The binder covers a patch on the transcriptional antiterminator Rof (Rho-off) of Gammaproteobacteria, where a partly hydrophobic helix lies beside strands and loops. Acidic side chains project from both the helix and the strands.

Target sequence: MSDDNDDHYQAISCADYSRYEMWILHGQRLQLAWRDARGQEYIGLLQPLDLQSRSGQEFLIARPVSGGDTLHIRLDRILRCNPDET

Starting minibinder, 92 residues: NSNIIVSSRRFIELAEEEAARHSPELQLGVDAIKEAFEVSGITDGSSEVTFAIIANAGRDLRLKYGSSEEVKERMKSMRQLMKLVFDRLAAQ

Structure prediction before any mutation:
């Protein structure tokens, strides 16, 4: 039953997508909670850089403000997202 | 700032002005913006609605064509024009 964990990509709303684009355009840092493909959860302050699509899936391209490699986070794996107002 | 009503004609005029000031390669973004308004049928709206229309037209392009260099350049141009025009509208 390899599909029990629902790994199928589910497109996010148009409103949410445009909100990410707006944050990228304004250089707005994001407090993000997301999971990886194996279900592991992460929280971090990220600089959003771009939106990309590959094989019908959509990704937020973001860099941790604390440093490290650029992340590719599938949009439907974002659990919470708030603009950082500090 | 997002309360400003802008016509699609006015938005396109500003985009063309900014492209002329910056780089002929930005014409790719002007063309994408024109297409977004044509497909949507919208002739005016708040800055927020206008932004969403253009952003989601870009989304559709990315989904249809993926990450080809042509798509990347077109999307880069469109984002740059969106920033230039929206900054200009916000400064009014």
């Amino acid at each position: 039953m390899s599909d029990d964990n629902d790994d199928h990509y589910q497109a996010i709303s148009c409103a949410d997508y445009s909100r990410y684009e707006m944050w990228i355009l304004h250089g707005q840092r994001l407090q993000l909670a997301w999971r990886d493909a194996r279900g592991q959860e992460y929280i971090g302050l990220l600089q959003p850089l771009d939106l990309q699509s590959r094989s019908g899936q959509e990704f937020l391209i973001a860099r941790p403000v604390s440093g490290g490699d650029t992340l590719h986070i599938r949009l439907d794996r974002i659990l919470r997202c708030n603009p950082d107002e500090t | 700032n997002s309360n400003i009503i802008v016509s699609s004609r006015r938005f396109i005029e500003l985009a063309e002005e900014e492209a002329a000031r910056h780089s002929p390669e930005l014409q790719l973004g002007v063309d994408a913006i024109k297409e977004a308004f044509e497909v949507s049928g919208i002739t005016d709206g708040s800055s927020e609605v206008t932004f969403a229309i253009i952003a989601n037209a870009g989304r559709d392009l990315r989904l249809k064509y993926g990450s080809s260099e042509e798509v990347k350049e077109r999307m880069k141009s469109m984002r740059q024009l969106m920033k230039l025009v929206f900054d200009r509208l916000a400064a009014q």

All structures and outcomes here are computed predictions, untested by experiment. Each mutant carries replacements in the binder and is compared with the template, the best design so far.

## Mutant 1

What happens with R79K, in binder helix 4?

It is predicted to be strongly deleterious. Lysine keeps the salt bridges to target Glu21 and Asp50 but loses arginine's contact with Ile24, and binder Ala55 leaves target Ser18. Positive charge alone is apparently not enough here.

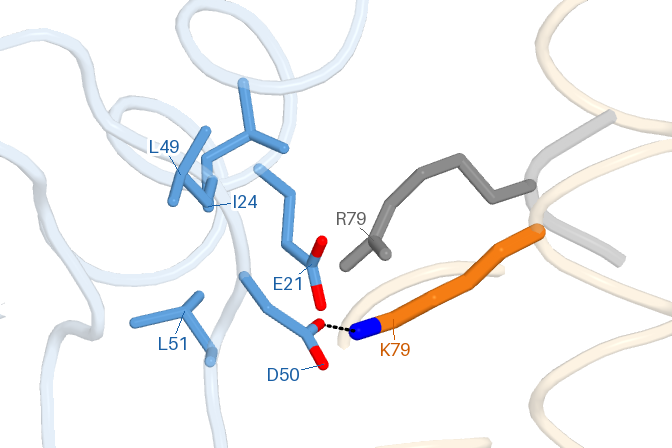
R79K (old side chain gray, new orange) with target Glu21, Ile24 and Asp50 (blue). Throughout, dashed lines are the polar contacts of just the one model drawn; a bond that most other predictions lack is treated as absent in the text.

## Mutant 2

How do S47Y and G58M fare together?

The pair is predicted to be beneficial and enters the template. Loop position 47 makes no lasting target contact either way, while Met58 in helix 3 rests against target Glu21, which glycine did not. This added packing may outweigh lost contacts with target Gly56 and Ile24, though neither replacement is tested alone.

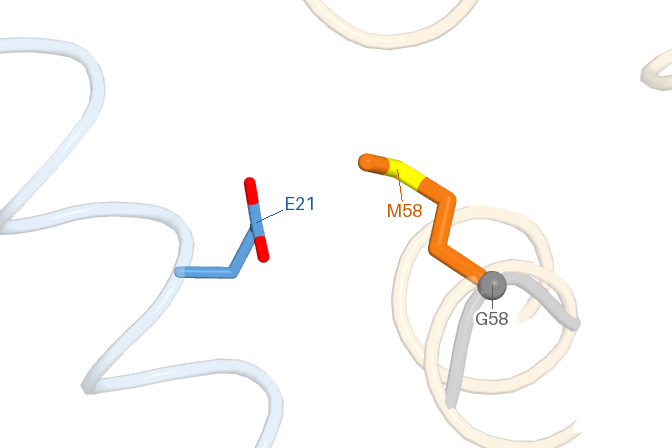
G58M beside target Glu21.

## Mutant 3

What follows from F51I with R59W?

A strongly deleterious effect is predicted. In the template's helix 3, Phe51 covers target Glu21, Met22 and Leu25, while Arg59 pairs with target Glu58 and hydrogen-bonds to the Ile12 backbone. The mutant cannot be placed reliably on Rof, perhaps for want of the phenyl ring, the charge or both.

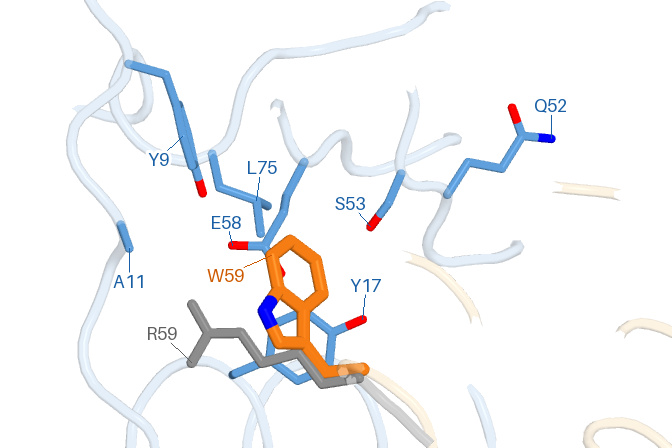
R59W overlaid on the template's pose, near target Tyr17 and Glu58.

## Mutant 4

How does the binder respond to R59L and R62E?

This mutant is predicted to be highly deleterious, and its position on Rof is uncertain. The template's Arg62, in helix 3, pairs with target Glu21 and hydrogen-bonds to Tyr17 and the Leu51 backbone. Removing both arginines and adding an acid probably suits this acidic surface poorly.

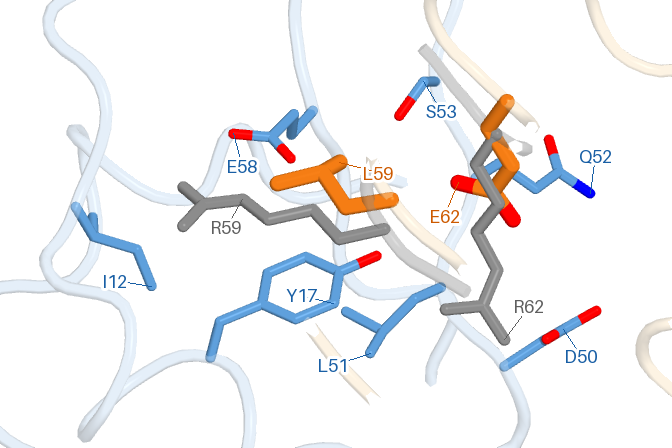
R59L and R62E overlaid on the template's pose, near target Tyr17, Asp50 and Glu58.

## Mutant 5

What do N56Q and S67D do?

They are predicted to be beneficial and are carried forward. Gln56 in helix 3 gives up asparagine's hydrogen bond to target Cys14. Loop residue 67, which only grazed target Gln52, now forms a backbone hydrogen bond with Ser53 and a salt bridge with Arg54, plausibly anchoring the loop. Contacts with target Gly56 and Ile24 also return.

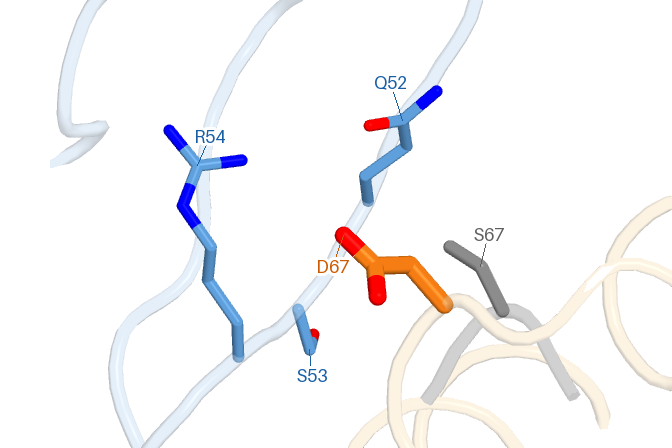
S67D with target Gln52, Ser53 and Arg54.

## Mutant 6

Where do L63A and R79S lead?

The predicted effect is severely deleterious, with no dependable placement. In the template, Leu63 of helix 3 lies against target Gly56 and Glu58, and Arg79 reaches target Glu21, Asp50, Ile24 and Leu25. Alanine and serine are probably too short to substitute.

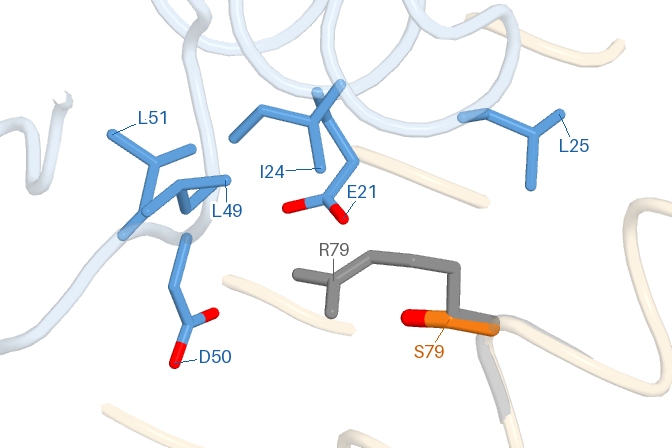
R79S overlaid on the template's pose, near target Glu21, Ile24 and Asp50.

## Mutant 7

Does E73A change anything?

It is predicted to be neutral, so the template stands. Neither glutamate nor alanine at this helix 4 position steadily touches Rof.

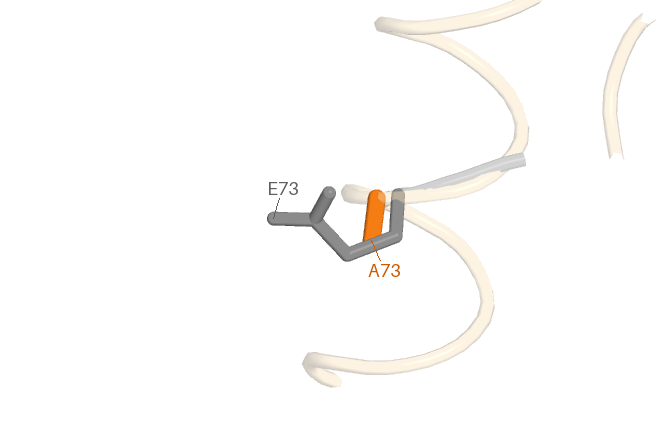
E73A, with no target residue close enough to draw.

## Mutant 8

What is the effect of T50I?

The prediction is neutral, and binder Thr50 stays. This loop position makes no lasting target contact, whether polar or hydrophobic.

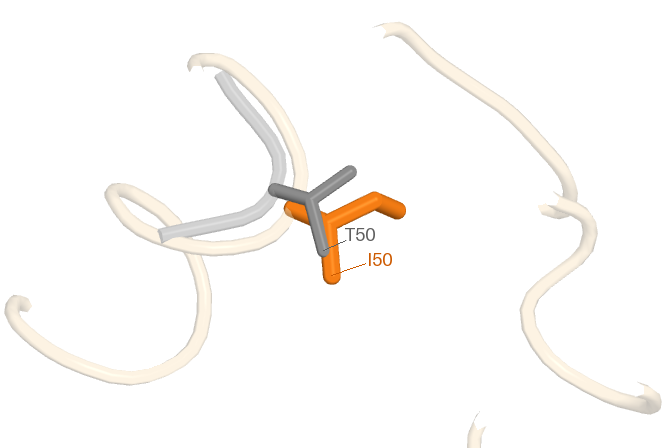
T50I, with no target residue within drawing range.

## Mutant 9

What if R62E and D67R each reverse a charge?

Together they are predicted to be strongly deleterious. Binder Glu62 trades arginine's bonds to target Tyr17, Glu21, Asp50 and Leu51 for contacts with Gln52 and Ser53. Binder Arg67 pairs with target Asp50 but loses the links to Ser53 and Arg54. The new contacts seem a poor substitute for the old network.

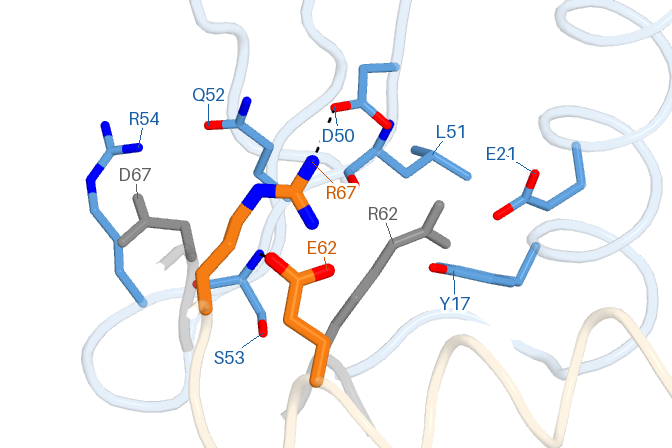
R62E and D67R with target Glu21, Asp50, Ser53 and Arg54.

## Mutant 10

How do R79V and K83I perform in helix 4?

A highly deleterious result is predicted. Ile83 touches target Leu25 as lysine did, but Val79 keeps only its Leu25 contact, and the binder loop loses its bonds to target Ser53 and Arg54. Valine's inability to pair with target Glu21 and Asp50 is a likely cause.

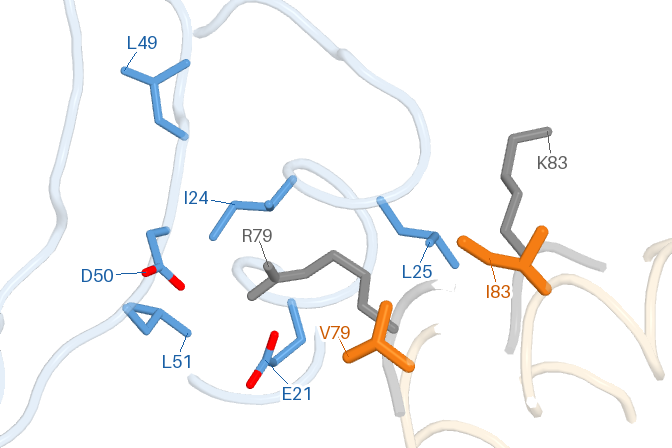
R79V and K83I with target Glu21, Leu25 and Asp50.

## Mutant 11

What comes of F51M plus D67T?

The combination is predicted to be deleterious. Met51 merely brushes target Met22 and Leu25, where the ring lay snugly, and Thr67 touches target Gln52 instead of bonding to Ser53 and Arg54. Either loss could outweigh the new contacts of binder Met82 and Phe86 with target Leu25 and His26.

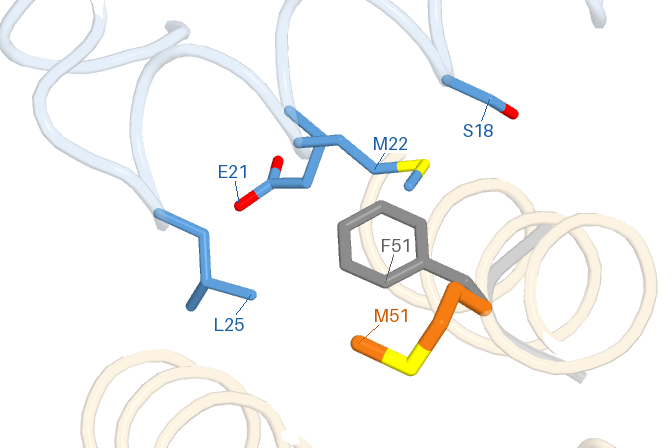
F51M with target Glu21, Met22 and Leu25.

## Mutant 12

How do the tryptophans of F51W and K83W fare?

They are predicted to be strongly deleterious. Both keep the earlier packing, with Trp51 adding a hydrogen bond to the target's Ser18 backbone and Trp83 reaching target His26. However, binder Asp67 loses target Arg54, and binder Arg79 loses target Leu25. The extra bulk may unsettle the wider fit.

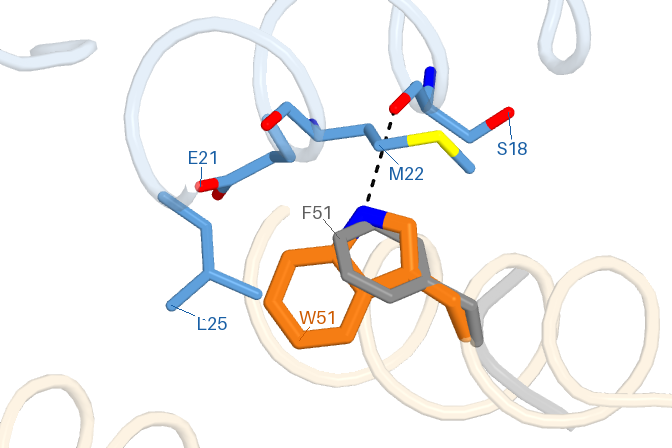
F51W with target Ser18, Met22 and Leu25.

## Mutant 13

What happens when R62D accompanies R79S?

The prediction is severely deleterious, and no trustworthy arrangement emerges. Both template arginines pair with target Glu21 and Asp50. Serine cannot supply that charge, and aspartate would be expected to repel these acids.

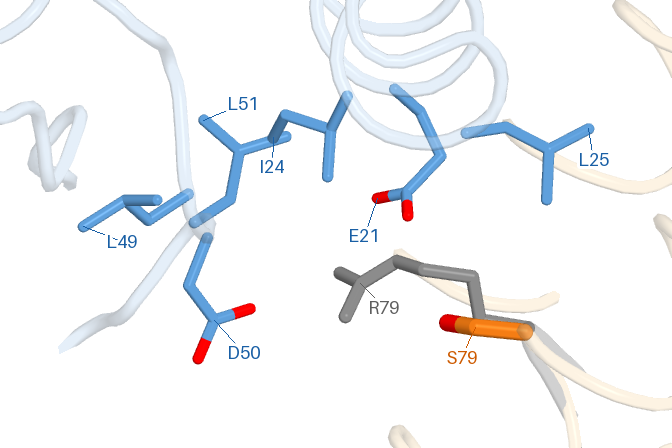
R79S overlaid on the template's pose, near target Glu21, Leu25 and Asp50.

## Mutant 14

What does R79Y do?

Tyrosine is predicted to be strongly deleterious. It hydrogen-bonds to target Glu21 and touches Leu25, but arginine's salt bridges and Ile24 contact disappear. Binder Met58 and Asp67 lose their partners too, suggesting that Arg79 helps position the whole interface.

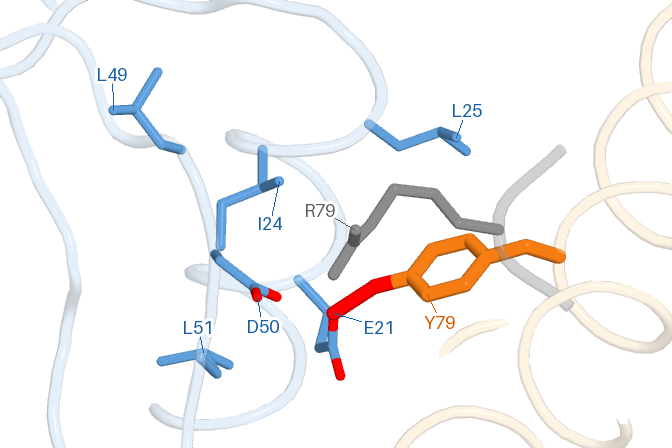
R79Y with target Glu21, Leu25 and Asp50.

## Mutant 15

How do Q56E and L63R affect the design?

Their predicted effect is deleterious. Glu56 sits more closely against target Cys14, and Arg63 exchanges leucine's packing for a salt bridge with target Glu58. Binder Arg59 stops packing against that glutamate, and binder Asp67 loses its bonds, so the new pairing may cost more than it adds.

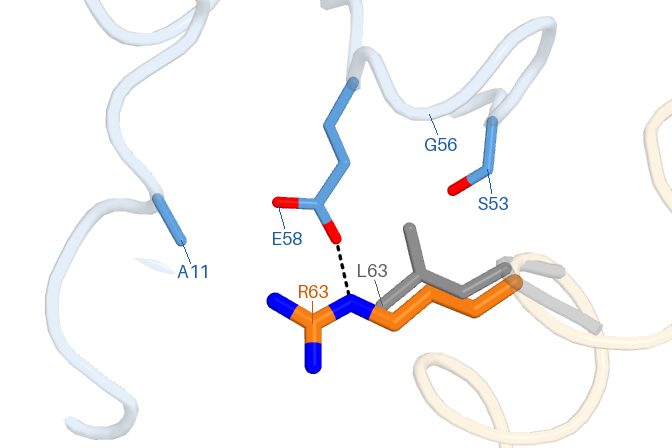
L63R with target Ser53, Gly56 and Glu58.

## Mutant 16

What results from F51L with L63V?

This pair is predicted to be deleterious. Leu51 meets target Ser18 and Met22 but loses Glu21 and Leu25, while Val63 leaves target Gly56 and only skims Ser53 and Glu58. Binder Asp67 loses its bonds as well. Smaller hydrophobic side chains seem to fill these sites less well.

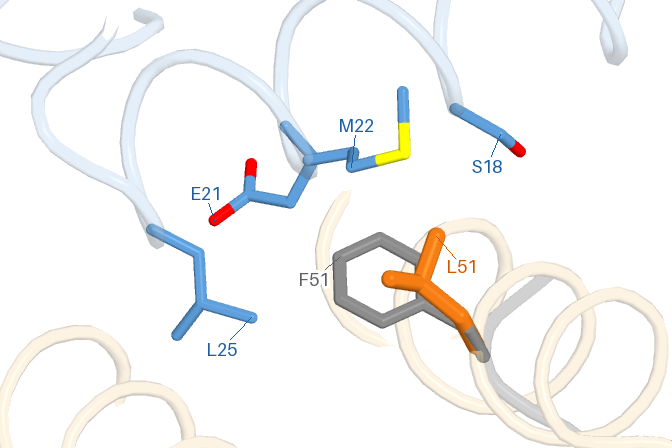
F51L with target Ser18, Met22 and Leu25.

## Mutant 17

What does A52S do in helix 3?

It is predicted to be beneficial and joins the template. Serine, like alanine, only grazes target Ser18, so its own contacts do not explain the gain. Elsewhere, binder Gln56, Leu63 and Asp67 settle against target Cys14, Ser53 and Arg54, respectively, while binder Arg62 loses its salt bridge to target Asp50.

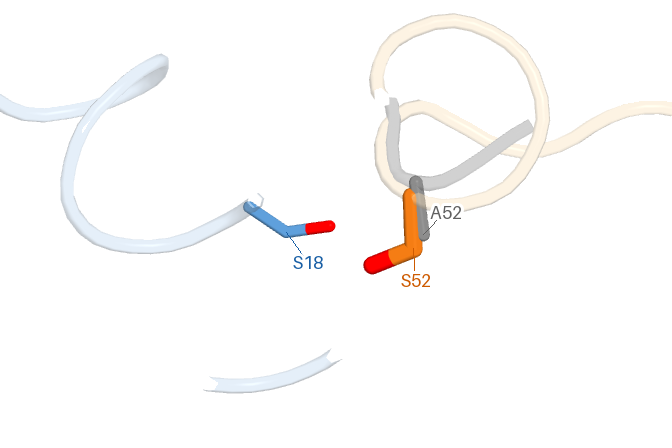
A52S beside target Ser18.

## Mutant 18

How does the charge reversal K83E fare?

It is predicted to be neutral, and the template keeps Lys83. Both side chains lean on target Leu25, so the carbon chain probably matters more than the charge.

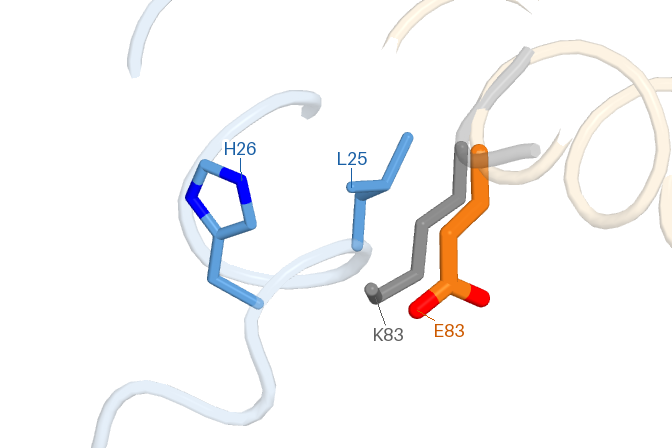
K83E with target Leu25 and His26.

## Mutant 19

What follows from R62W and K72I?

A strongly deleterious outcome is predicted. Trp62 spreads over target Tyr17 and the strands and hydrogen-bonds to Glu58, but lacks arginine's bonds to Tyr17, Glu21 and Leu51. Ile72 in helix 4 loses lysine's contact with target Gln52. Binder Leu63 also loses its packing, possibly crowded out by the indole.

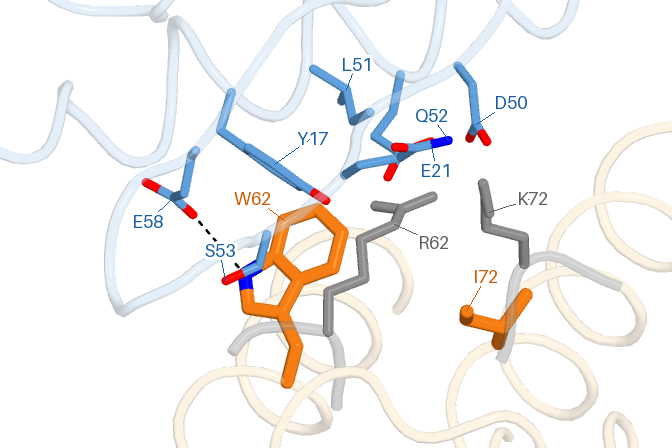
R62W and K72I with target Tyr17, Glu21, Gln52 and Glu58.

## The final design

The best design carries S47Y, A52S, N56Q, G58M and S67D. It is predicted to be far better than the start, with a confidently modelled interface.

Final sequence: NSNIIVSSRRFIELAEEEAARHSPELQLGVDAIKEAFEVSGITDGSYEVTFSIIAQAMRDLRLKYGDSEEVKERMKSMRQLMKLVFDRLAAQ

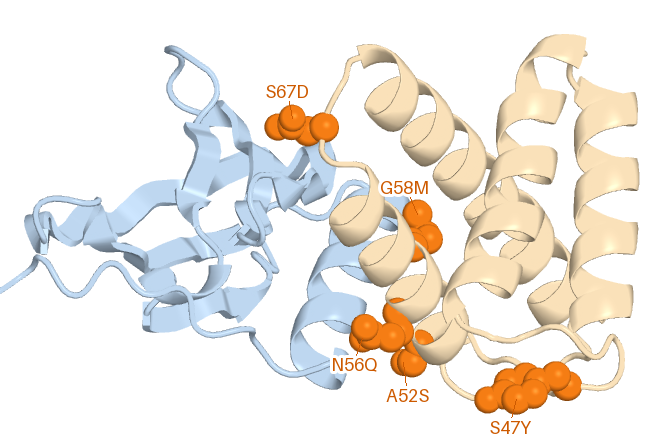
The final complex, with the target pale blue, the binder pale orange and side chains that differ from the start as orange spheres.

The predictions favor binder arginines facing Rof's acids: Arg59 at target Glu58, Arg62 at target Glu21, and Arg79 at target Glu21 and Asp50. The evidence is clearest for Arg79, where even lysine falls far short; the others change only in double mutants.

Around them, the favored binder has Phe51 and Met58 against the target helix, Leu63 against target Ser53, Gly56 and Glu58, a small serine at 52, and an acidic Asp67 facing target Arg54. Positions 50, 73 and 83 tolerate the single replacements tried. The predictions argue against removing or reversing the arginines' charges and, on the evidence of paired replacements, against resizing Phe51 or Leu63 or giving up the acid at 67.